A binder for this site on ribosomal RNA large subunit methyltransferase H from Alkalilimnicola ehrlichii has to cover a hydrophobic patch, satisfy the charged and polar groups at its rim, and supply hydrogen bonds to the backbone of an adjoining loop. Nothing here is measured: structures and binding outcomes alike are model predictions.

Target sequence: MRIRLISVGGRMPGWAAEGYREYAQRLGGGISLELVEIPLGRRGKGADPRRALDEEGRRMLKALGDEQVVALDVRGKAWDTPALARELDGWLHDGRDLALLVGGPDGLHPDCLARAERRWSLSPLTFPHMLVRVLLAEQLYRAWSLLQGHPYHRA

Starting minibinder, 67 residues: GNKLVLDDLLEYAFKQGMDEVFQKVIRKFLKETYGNEKVLEVKIDKKGSEKLRKLNEKDEDVEWVKF

Backbone model:
Amino acid sequence: MRIRLISVGGRMPGWAAEGYREYAQRLGGGISLELVEIPLGRRGKGADPRRALDEEGRRMLKALGDEQVVALDVRGKAWDTPALARELDGWLHDGRDLALLVGGPDGLHPDCLARAERRWSLSPLTFPHMLVRVLLAEQLYRAWSLLQGHPYHRA
Amino acid sequence: GNKLVLDDLLEYAFKQGMDEVFQKVIRKFLKETYGNEKVLEVKIDKKGSEKLRKLNEKDEDVEWVKF
């Protein structure tokens, strides 16, 4: 199964890229993690934030194929490691690839949320935007390690 | 503000029992964002979290999000 992490934002800084690659490489032969970067919509003095969100949404929808869609959303379900592992097991048995959608500063466009078959709330905490890619890679590896019986997951 | 969000990040790392890969990511992020090389020597735990708060007195232009 290919997991496409479709995330608003540019190139990862070195500290994020190193950590992301380490966890992505640990996922093993049954799962691959691919990053798809969606350009951040223009924000700043005089720019309309709604237009930035619309542009991000349009680009994200254009990047989607026939994948299962899971959206990162603060209003989604909070999954602990066993719950995420059950979801991951379900995704593995579906037969389609998976797209994970990560919005920009203003979240995901409603049309992107409407495409999601699941909504996932990563944490009640606030993170640096570029750290989220590393967190997702680590959480997917942690869930996968549970399915494989690897000692990385202790809960 | 920005100080509250940093505390949330350090608390998350501590509660999740994140390995040395993630701790290295956090230390490098803090160094690049706040420019304090002493941050690289601090373990991510309750005591290190409190020390990092004391070192981080400047607002930085970092995009912070909730998911």
């Amino acid at each position: 199964m290919r997991i496409r992490l479709i995330s608003v934002g540019g190139r990862m800084p070195g500290w994020a890229a190193e950590g992301y690659r380490e966890y992505a490489q640990r996922l093993g032969g049954g799962i691959s993690l691919e990053l798809v970067e969606i350009p951040l919509g223009r924000r700043g003095k005089g720019a309309d934030p709604r237009r930035a969100l619309d542009e991000e949404g349009r680009r994200m929808l254009k990047a989607l194929g026939d994948e299962q869609v899971v959206a990162l959303d603060v209003r989604g379900k909070a999954w602990d490691t066993p719950a995420l592992a059950r979801e991951l097991d379900g995704w593995l048995h579906d037969g389609r690839d998976l797209a994970l959608l990560v919005g920009g500063p203003d979240g995901l466009h409603p049309d992107c949320l409407a495409r999601a078959e699941r909504r996932w709330s990563l944490s009640p905490l606030t993170f640096p935007h570029m750290l989220v890619r590393v967190l997702l890679a680590e959480q997917l590896y942690r869930a996968w390690s549970l399915l494989q019986g690897h000692p990385y997951h202790r809960a | 503000g920005n100080k509250l969000v940093l505390d949330d990040l350090l608390e998350y790392a501590f509660k999740q029992g994140m390995d040395e890969v993630f701790q290295k990511v956090i230390r490098k992020f803090l160094k690049e964002t706040y420019g304090n090389e002493k941050v690289l020597e601090v373990k991510i735990d309750k005591k290190g979290s409190e020390k990092l708060r004391k070192l981080n007195e400047k607002d930085e232009d970092v995009e912070w999000v909730k998911f």

The binder lays two helices over the target's Phe127, Leu131, Val134 and Leu135, with the second reaching target Trp15. Its C-terminal tail pairs with the backbone of the target loop running from Leu122 toward His129. Each mutant is made from, and compared with, the best design so far, called the reference; edits carry forward only when a mutant takes over that role.

Glutamine in place of Asp19, with aspartate in place of Glu32, is predicted to impair binding severely. In the reference, Asp19 sits between the helices, forming a salt bridge with target Arg26 and a hydrogen bond with target Tyr23, while Glu32 in the second helix hydrogen-bonds to target Trp15. The mutant cannot be placed reliably, but lost charge at one position and shorter reach at the other are plausible causes.

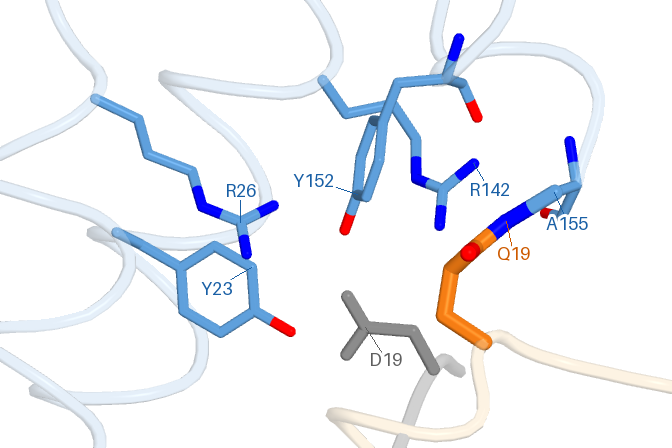
Glutamine (orange) in place of Asp19 (gray), with target residues including Tyr23, Arg26 and Tyr152 in blue. Throughout, dashed lines are the polar contacts of just the one model drawn; the text goes by what most predictions agree on, which may be fewer bonds.

With threonine in place of Asp8 and aspartate in place of Phe67, predicted binding is reduced. Asp8 in the first helix rests against target Leu125, and the terminal Phe67 sits among the target's Leu72, Val102, His129 and Val132. The new arrangement is uncertain, though a carboxylate would probably be costly in such a greasy pocket.

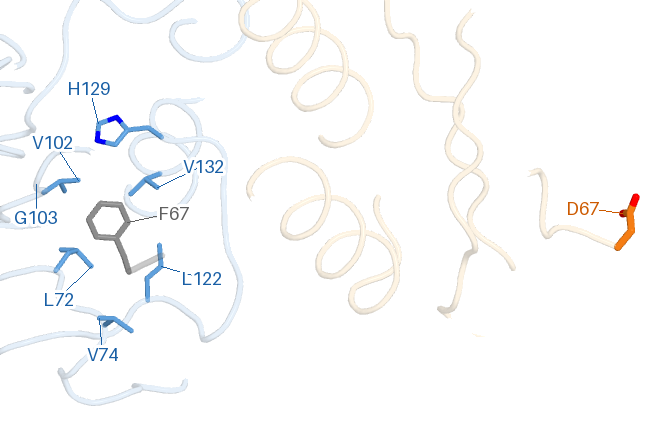
Aspartate in place of Phe67, overlaid on the reference pose beside target Leu72, Val102 and Val132.

A mutant with lysine in place of Asp19 and leucine in place of Phe29 comes out far behind in the prediction. No dependable pose emerges. Lysine would bring a positive charge up to target Arg26, and leucine removes the second-helix ring that lies against target Trp15 and Pro128; either could be responsible.

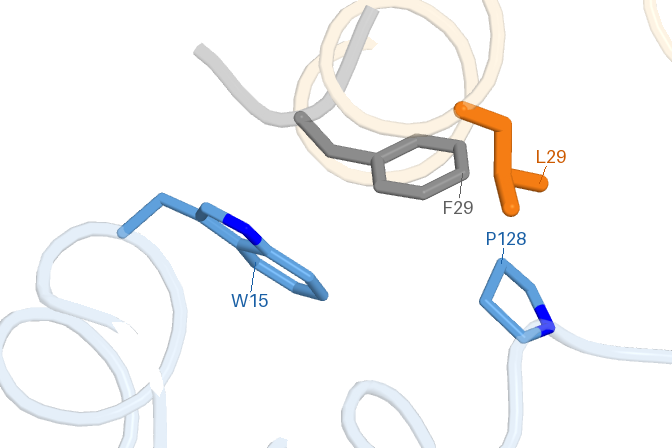
Leucine in place of Phe29, overlaid on the reference pose beside target Trp15 and Pro128.

Glutamate in place of Phe14, with methionine in place of Phe22, is predicted to improve binding. Position 14, in the first helix, makes no lasting target contact in either form. In the second helix, Phe22 touches target Leu131 and Leu135, whereas methionine meets the target's Tyr23, Val134, Leu135 and Glu138, perhaps because a flexible chain follows the surface better. The first helix gives up some packing, while binder Asp19 gains target Tyr152 and binder Lys66 hydrogen-bonds to the backbone of target Pro124. The edits cannot be credited separately, and both enter the new reference.

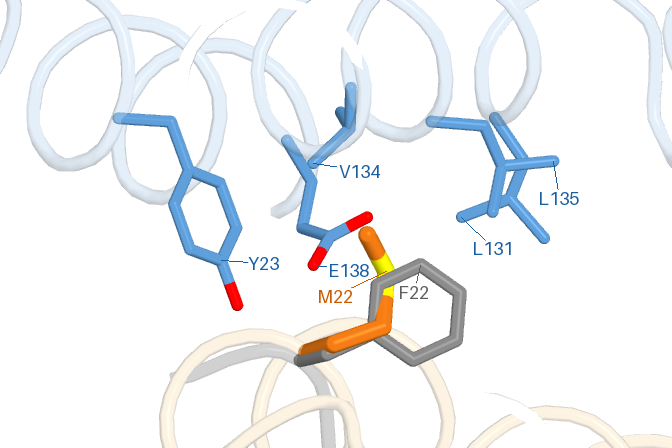
Methionine in place of Phe22, with target Tyr23, Leu131, Val134, Leu135 and Glu138.

Proline in place of Glu32 and phenylalanine in place of Val65 are together predicted to diminish binding greatly. Glu32 lies against target Trp15, while Val65 in the tail pairs with the backbone of target Phe127 and touches target His129. Without a trustworthy structure, one can only infer that proline disturbs the helix or that the larger ring crowds the backbone pairing.

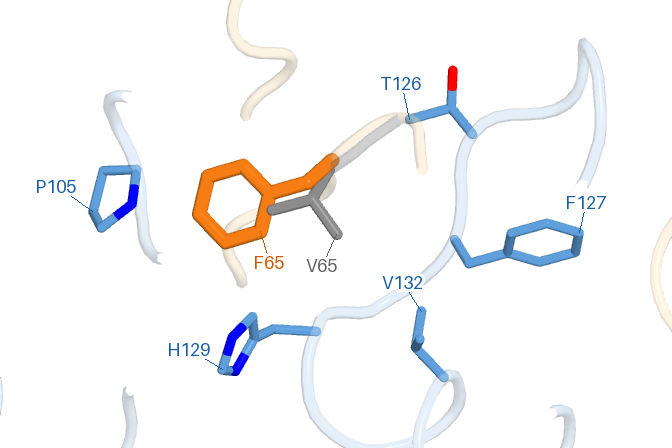
Phenylalanine in place of Val65, near target Pro105, Phe127 and His129.

Predicted binding is sharply reduced by methionine in place of Val25 with tyrosine in place of Phe29. Both original residues face target Trp15 from the second helix, Val25 also touching target Val134 and Phe29 target Pro128. The mutant's placement is unresolved, but enlarging both neighbours may overfill this space.

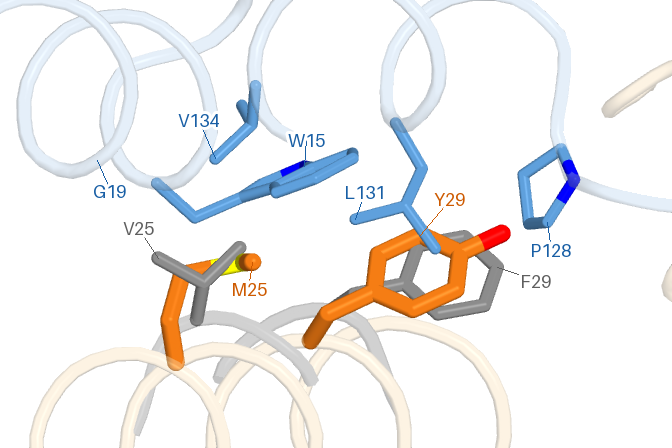
Methionine in place of Val25 and tyrosine in place of Phe29, with target Trp15, Pro128 and Val134.

Methionine in place of Val21, with phenylalanine in place of Met22, comes out behind in the prediction. Early in the second helix, Val21 lies against target Glu22 and Tyr23, and methionine extends to target Glu18 as well. Phenylalanine keeps the partners of Met22, but binder Ile26 loses target Leu131. The added bulk may keep the helix from seating as closely.

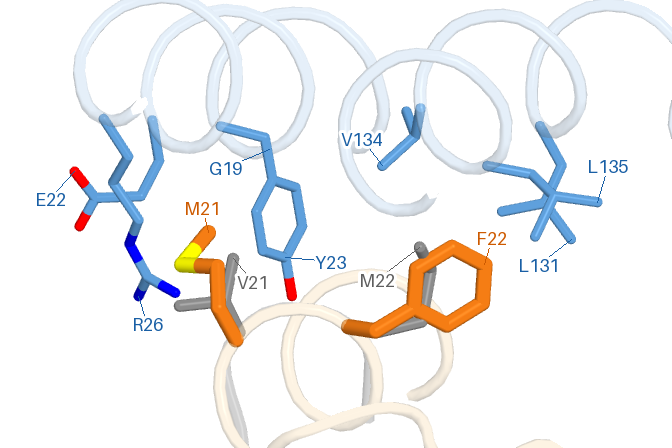
Phenylalanine in place of Met22 and methionine in place of Val21, with target Glu22, Tyr23 and Leu135.

Pairing phenylalanine in place of Val21 with phenylalanine in place of Met22 is predicted to impair binding. The ring at 21 adds target Glu18 and Gly19, and position 22 keeps its partners. However, the binder's Asp19, Val25 and Ile26 lose their packing against target Tyr23, Val134 and Leu131 respectively. Extra contact at the rim seems a poor trade for that in the hydrophobic centre.

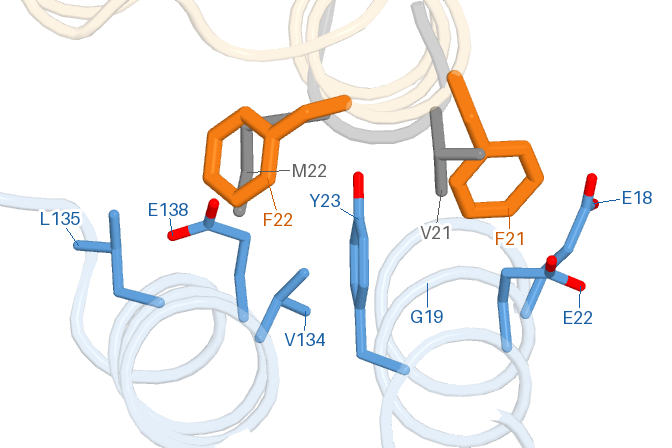
Phenylalanine in place of both Met22 and Val21, with target Glu18, Gly19, Tyr23 and Val134.

With isoleucine in place of Met22 and tyrosine in place of Val25, the mutant falls far behind in the prediction. Met22 and Val25 both touch target Val134 in the reference, and their replacements have no reliable position. A branched side chain may not reproduce methionine's reach, and tyrosine is probably too large for the space beside target Trp15.

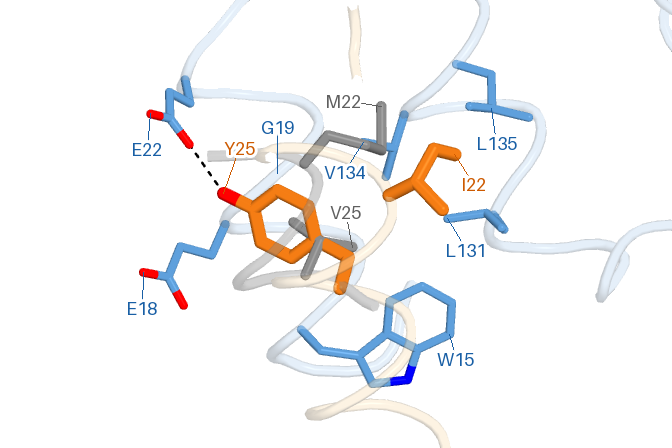
Tyrosine in place of Val25 and isoleucine in place of Met22, with target Trp15, Val134 and Leu135.

Methionine in place of Gln16, alongside tyrosine in place of Phe29, is predicted to diminish binding. Position 16, at the end of the first helix, keeps its backbone hydrogen bond to target Arg142, and tyrosine meets target Trp15 and Pro128 just as phenylalanine does. The contacts do not explain the loss.

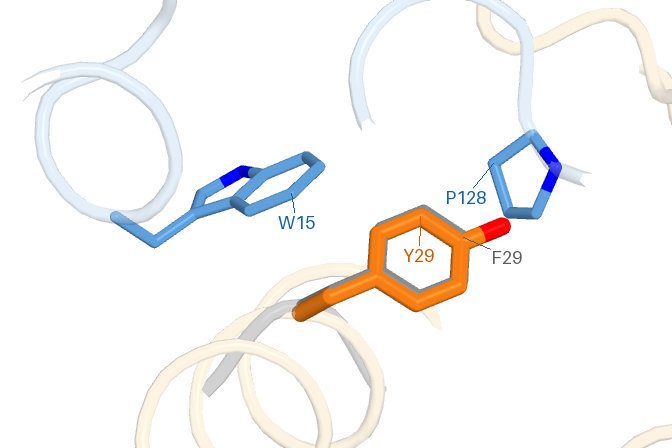
Tyrosine in place of Phe29, with target Trp15 and Pro128.

Leucine in place of Val21 and glycine in place of Lys28 leave predicted binding reduced. Leucine retains target Glu22 and Tyr23, although binder Asp19 no longer packs against the latter. Lys28 lies along target Trp15 and forms a salt bridge with target Glu18; glycine loses the bridge and only grazes the ring. It may also loosen the second helix.

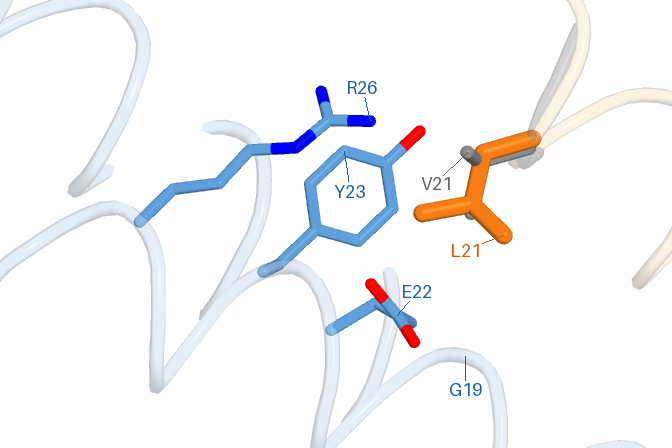
Leucine in place of Val21, with target Gly19, Glu22, Tyr23 and Arg26.

Glycine in place of Val25, with glutamate in place of Lys66, is predicted to impair binding heavily. In the reference tail, Lys66 runs along the target's Val74, Pro124 and Leu125 and hydrogen-bonds to that proline's backbone. The mutant yields no convincing complex. Glutamate cannot donate that bond, and glycine offers no side chain to target Trp15 or Val134, so both may contribute.

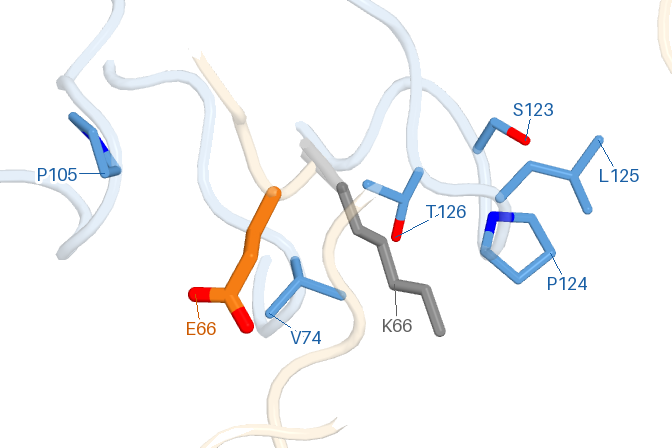
Glutamate in place of Lys66, near target Val74, Pro124 and Leu125.

The mutant carrying glutamate in place of Asp19 and arginine in place of Lys66 comes out far behind in the prediction. Glutamate keeps the salt bridge to target Arg26 but loses both hydrogen bond and packing with target Tyr23. The backbone bond from binder Met22 to that tyrosine also goes, as does the contact of binder Val25 with target Val134. Arginine packs as lysine does, without the bond to target Pro124. Both charges are conserved, which suggests that geometry matters here.

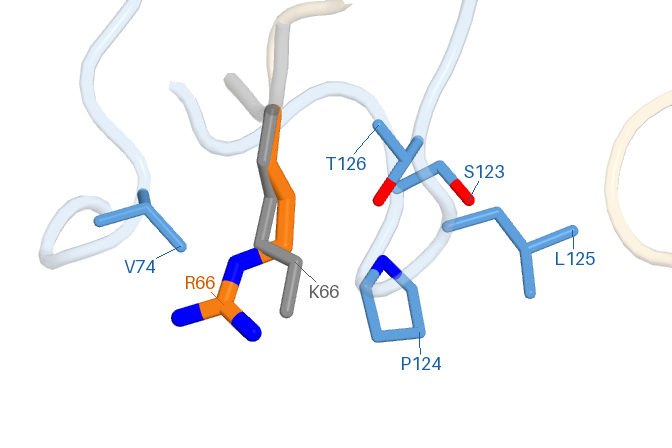
Arginine in place of Lys66, with target Val74, Pro124 and Leu125.

Predicted binding is reduced with tyrosine in place of Leu9 and valine in place of Lys66. Leu9 reaches from the first helix to target Phe127 and Leu131, whereas tyrosine finds no stable partner, perhaps leaving that hydrophobic surface less well covered. Valine keeps target Val74 and Pro124 and exchanges target Leu125 for Thr126, but lacks lysine's hydrogen bond.

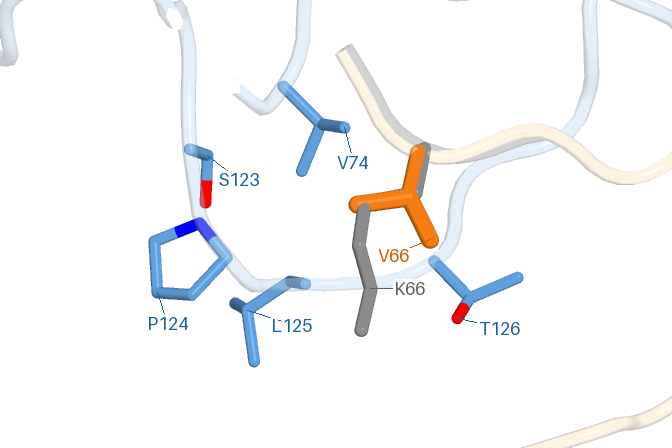
Valine in place of Lys66, with target Val74, Pro124 and Thr126.

Serine in place of Val25, with leucine in place of Phe67, is predicted to boost binding. Serine gives up target Val134 but stays against target Trp15 and hydrogen-bonds to its backbone. Leucine touches less of the terminal pocket, yet keeps target Leu72 and Val132, preserves the pairing with target Leu122 and Ser123, and adds a backbone hydrogen bond to target Ser121. Smaller side chains may let these polar groups meet, although binder Lys66 loses its bond to target Pro124. This mutant becomes the reference.

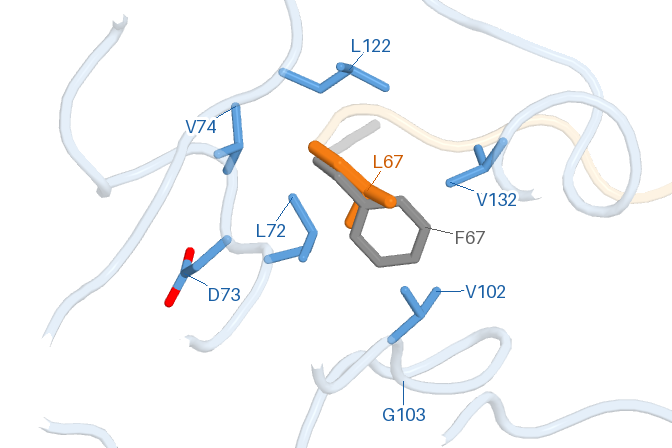
Leucine in place of Phe67, with target Leu72, Val102, Leu122 and Val132.

Lysine in place of Leu4, with phenylalanine in place of Met18, comes out ahead in the prediction. In the first helix, Leu4 has no persistent contact and lysine merely brushes target Thr126. Phenylalanine, in the loop between the helices, covers target Leu135 and Glu138 as methionine does. Binder Val5 gains target Pro128, and binder Asp8 gains target Leu125 and a hydrogen bond to the backbone of target Thr126, suggesting a reseated first helix. Some contacts lapse, including the bond from binder Ser25 to target Trp15. Both edits pass into the reference.

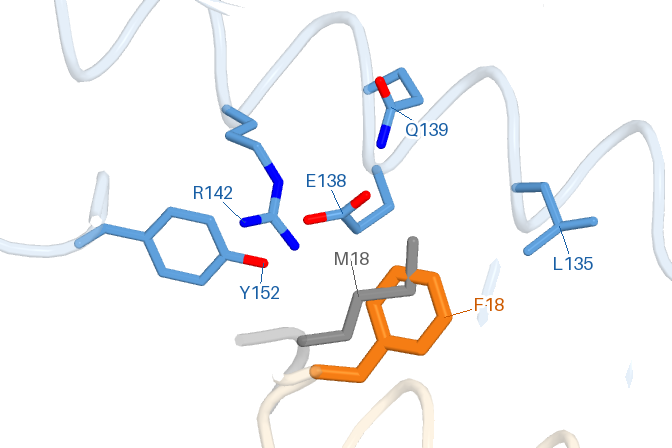
Phenylalanine in place of Met18, with target Leu135, Glu138 and Arg142.

Aspartate in place of Glu63 and valine in place of Leu67 are predicted to diminish binding. Position 63 in the tail keeps its backbone pairing with target His129. Valine still touches target Leu72 and Val132 and adds Leu122, but loses target Val102 and the bond to target Ser121, so it may be too short for the pocket. Binder Asp8 also loses its hydrogen bonds to target Thr126.

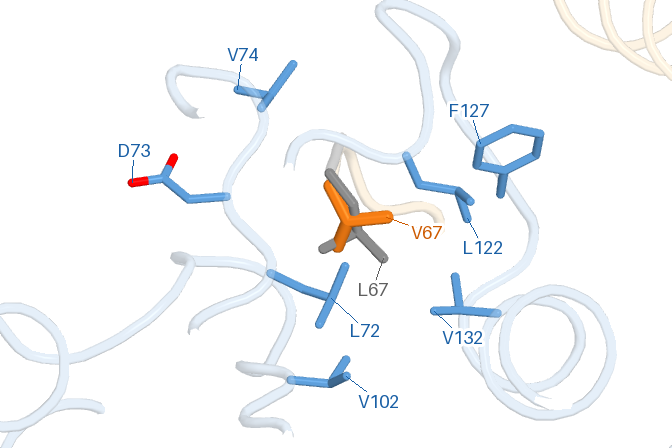
Valine in place of Leu67, with target Leu72, Val102, Leu122 and Val132.

With leucine in place of Met22 and arginine in place of Glu63, predicted binding is greatly reduced. Leucine keeps methionine's partners, and arginine preserves the backbone pairing with target His129 while also lying against it. Binder Phe29 loses target Leu131 and binder Lys66 loses target Thr126, but other contacts form. These small exchanges do not account for so large a drop.

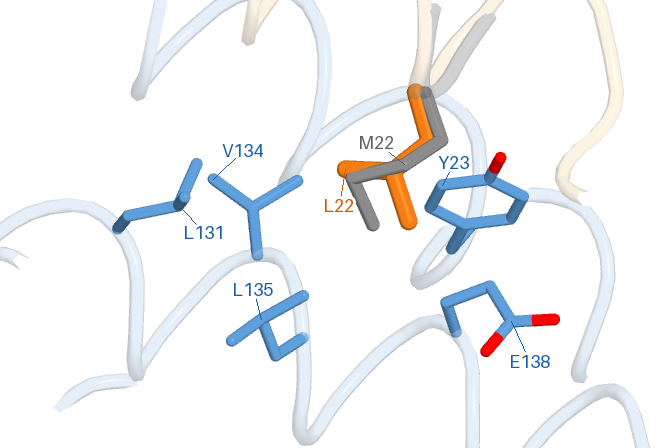
Leucine in place of Met22, with target Tyr23, Val134, Leu135 and Glu138.

Tyrosine in place of Gln16, with isoleucine in place of Val62, comes out behind in the prediction. In this reference Gln16 hydrogen-bonds to target Gln139; tyrosine instead leans on target Gln139 and Arg142, keeping the backbone bond to the latter. In the tail, isoleucine loses valine's contact with target Pro128. The binder shifts, and its Asp8, Leu9 and Tyr12 give up some contacts while others appear, possibly to accommodate the larger side chains.

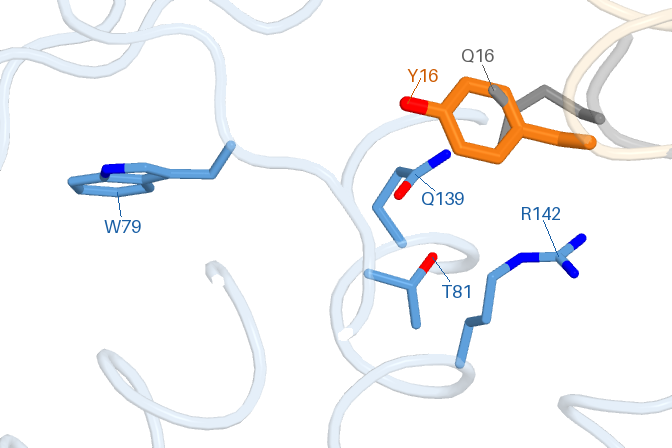
Tyrosine in place of Gln16, with target Trp79, Thr81, Gln139 and Arg142.

The best design overall carries Lys4, Glu14, Phe18, Met22, Ser25 and Leu67. It comes out far ahead of the start in the prediction, and its interface is modelled with confidence.

Final sequence: GNKKVLDDLLEYAEKQGFDEVMQKSIRKFLKETYGNEKVLEVKIDKKGSEKLRKLNEKDEDVEWVKL

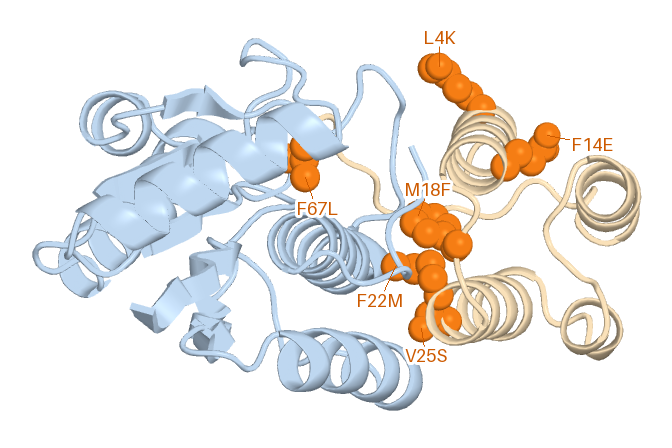
The whole final complex, with the target pale blue, the binder pale orange and the side chains that differ from the start as orange spheres.

Because the edits come in pairs, preferences at single positions remain inferences. Over the target's hydrophobic centre, the predictions favor binder Leu9, Tyr12, Phe18 and Phe29 together with a flexible, unbranched methionine at 22. Position 25 suits a small side chain, serine or valine, and position 21 a compact valine. At the rim they favor polar groups of matching charge and length: Asp19 for target Tyr23 and Arg26, Lys28 for target Trp15 and Glu18, Gln16 for target Gln139, and Asp8 for target Thr126. The tail holds on through backbone hydrogen bonds at 63, 65 and 67, with leucine favored in the pocket formed by target Leu72, Val102 and Val132.

On the binder, the predictions argue against added bulk at 9, 21, 25 or 65, a change of charge or length at 19, glycine or proline in the second helix, and a charged or undersized side chain at 67.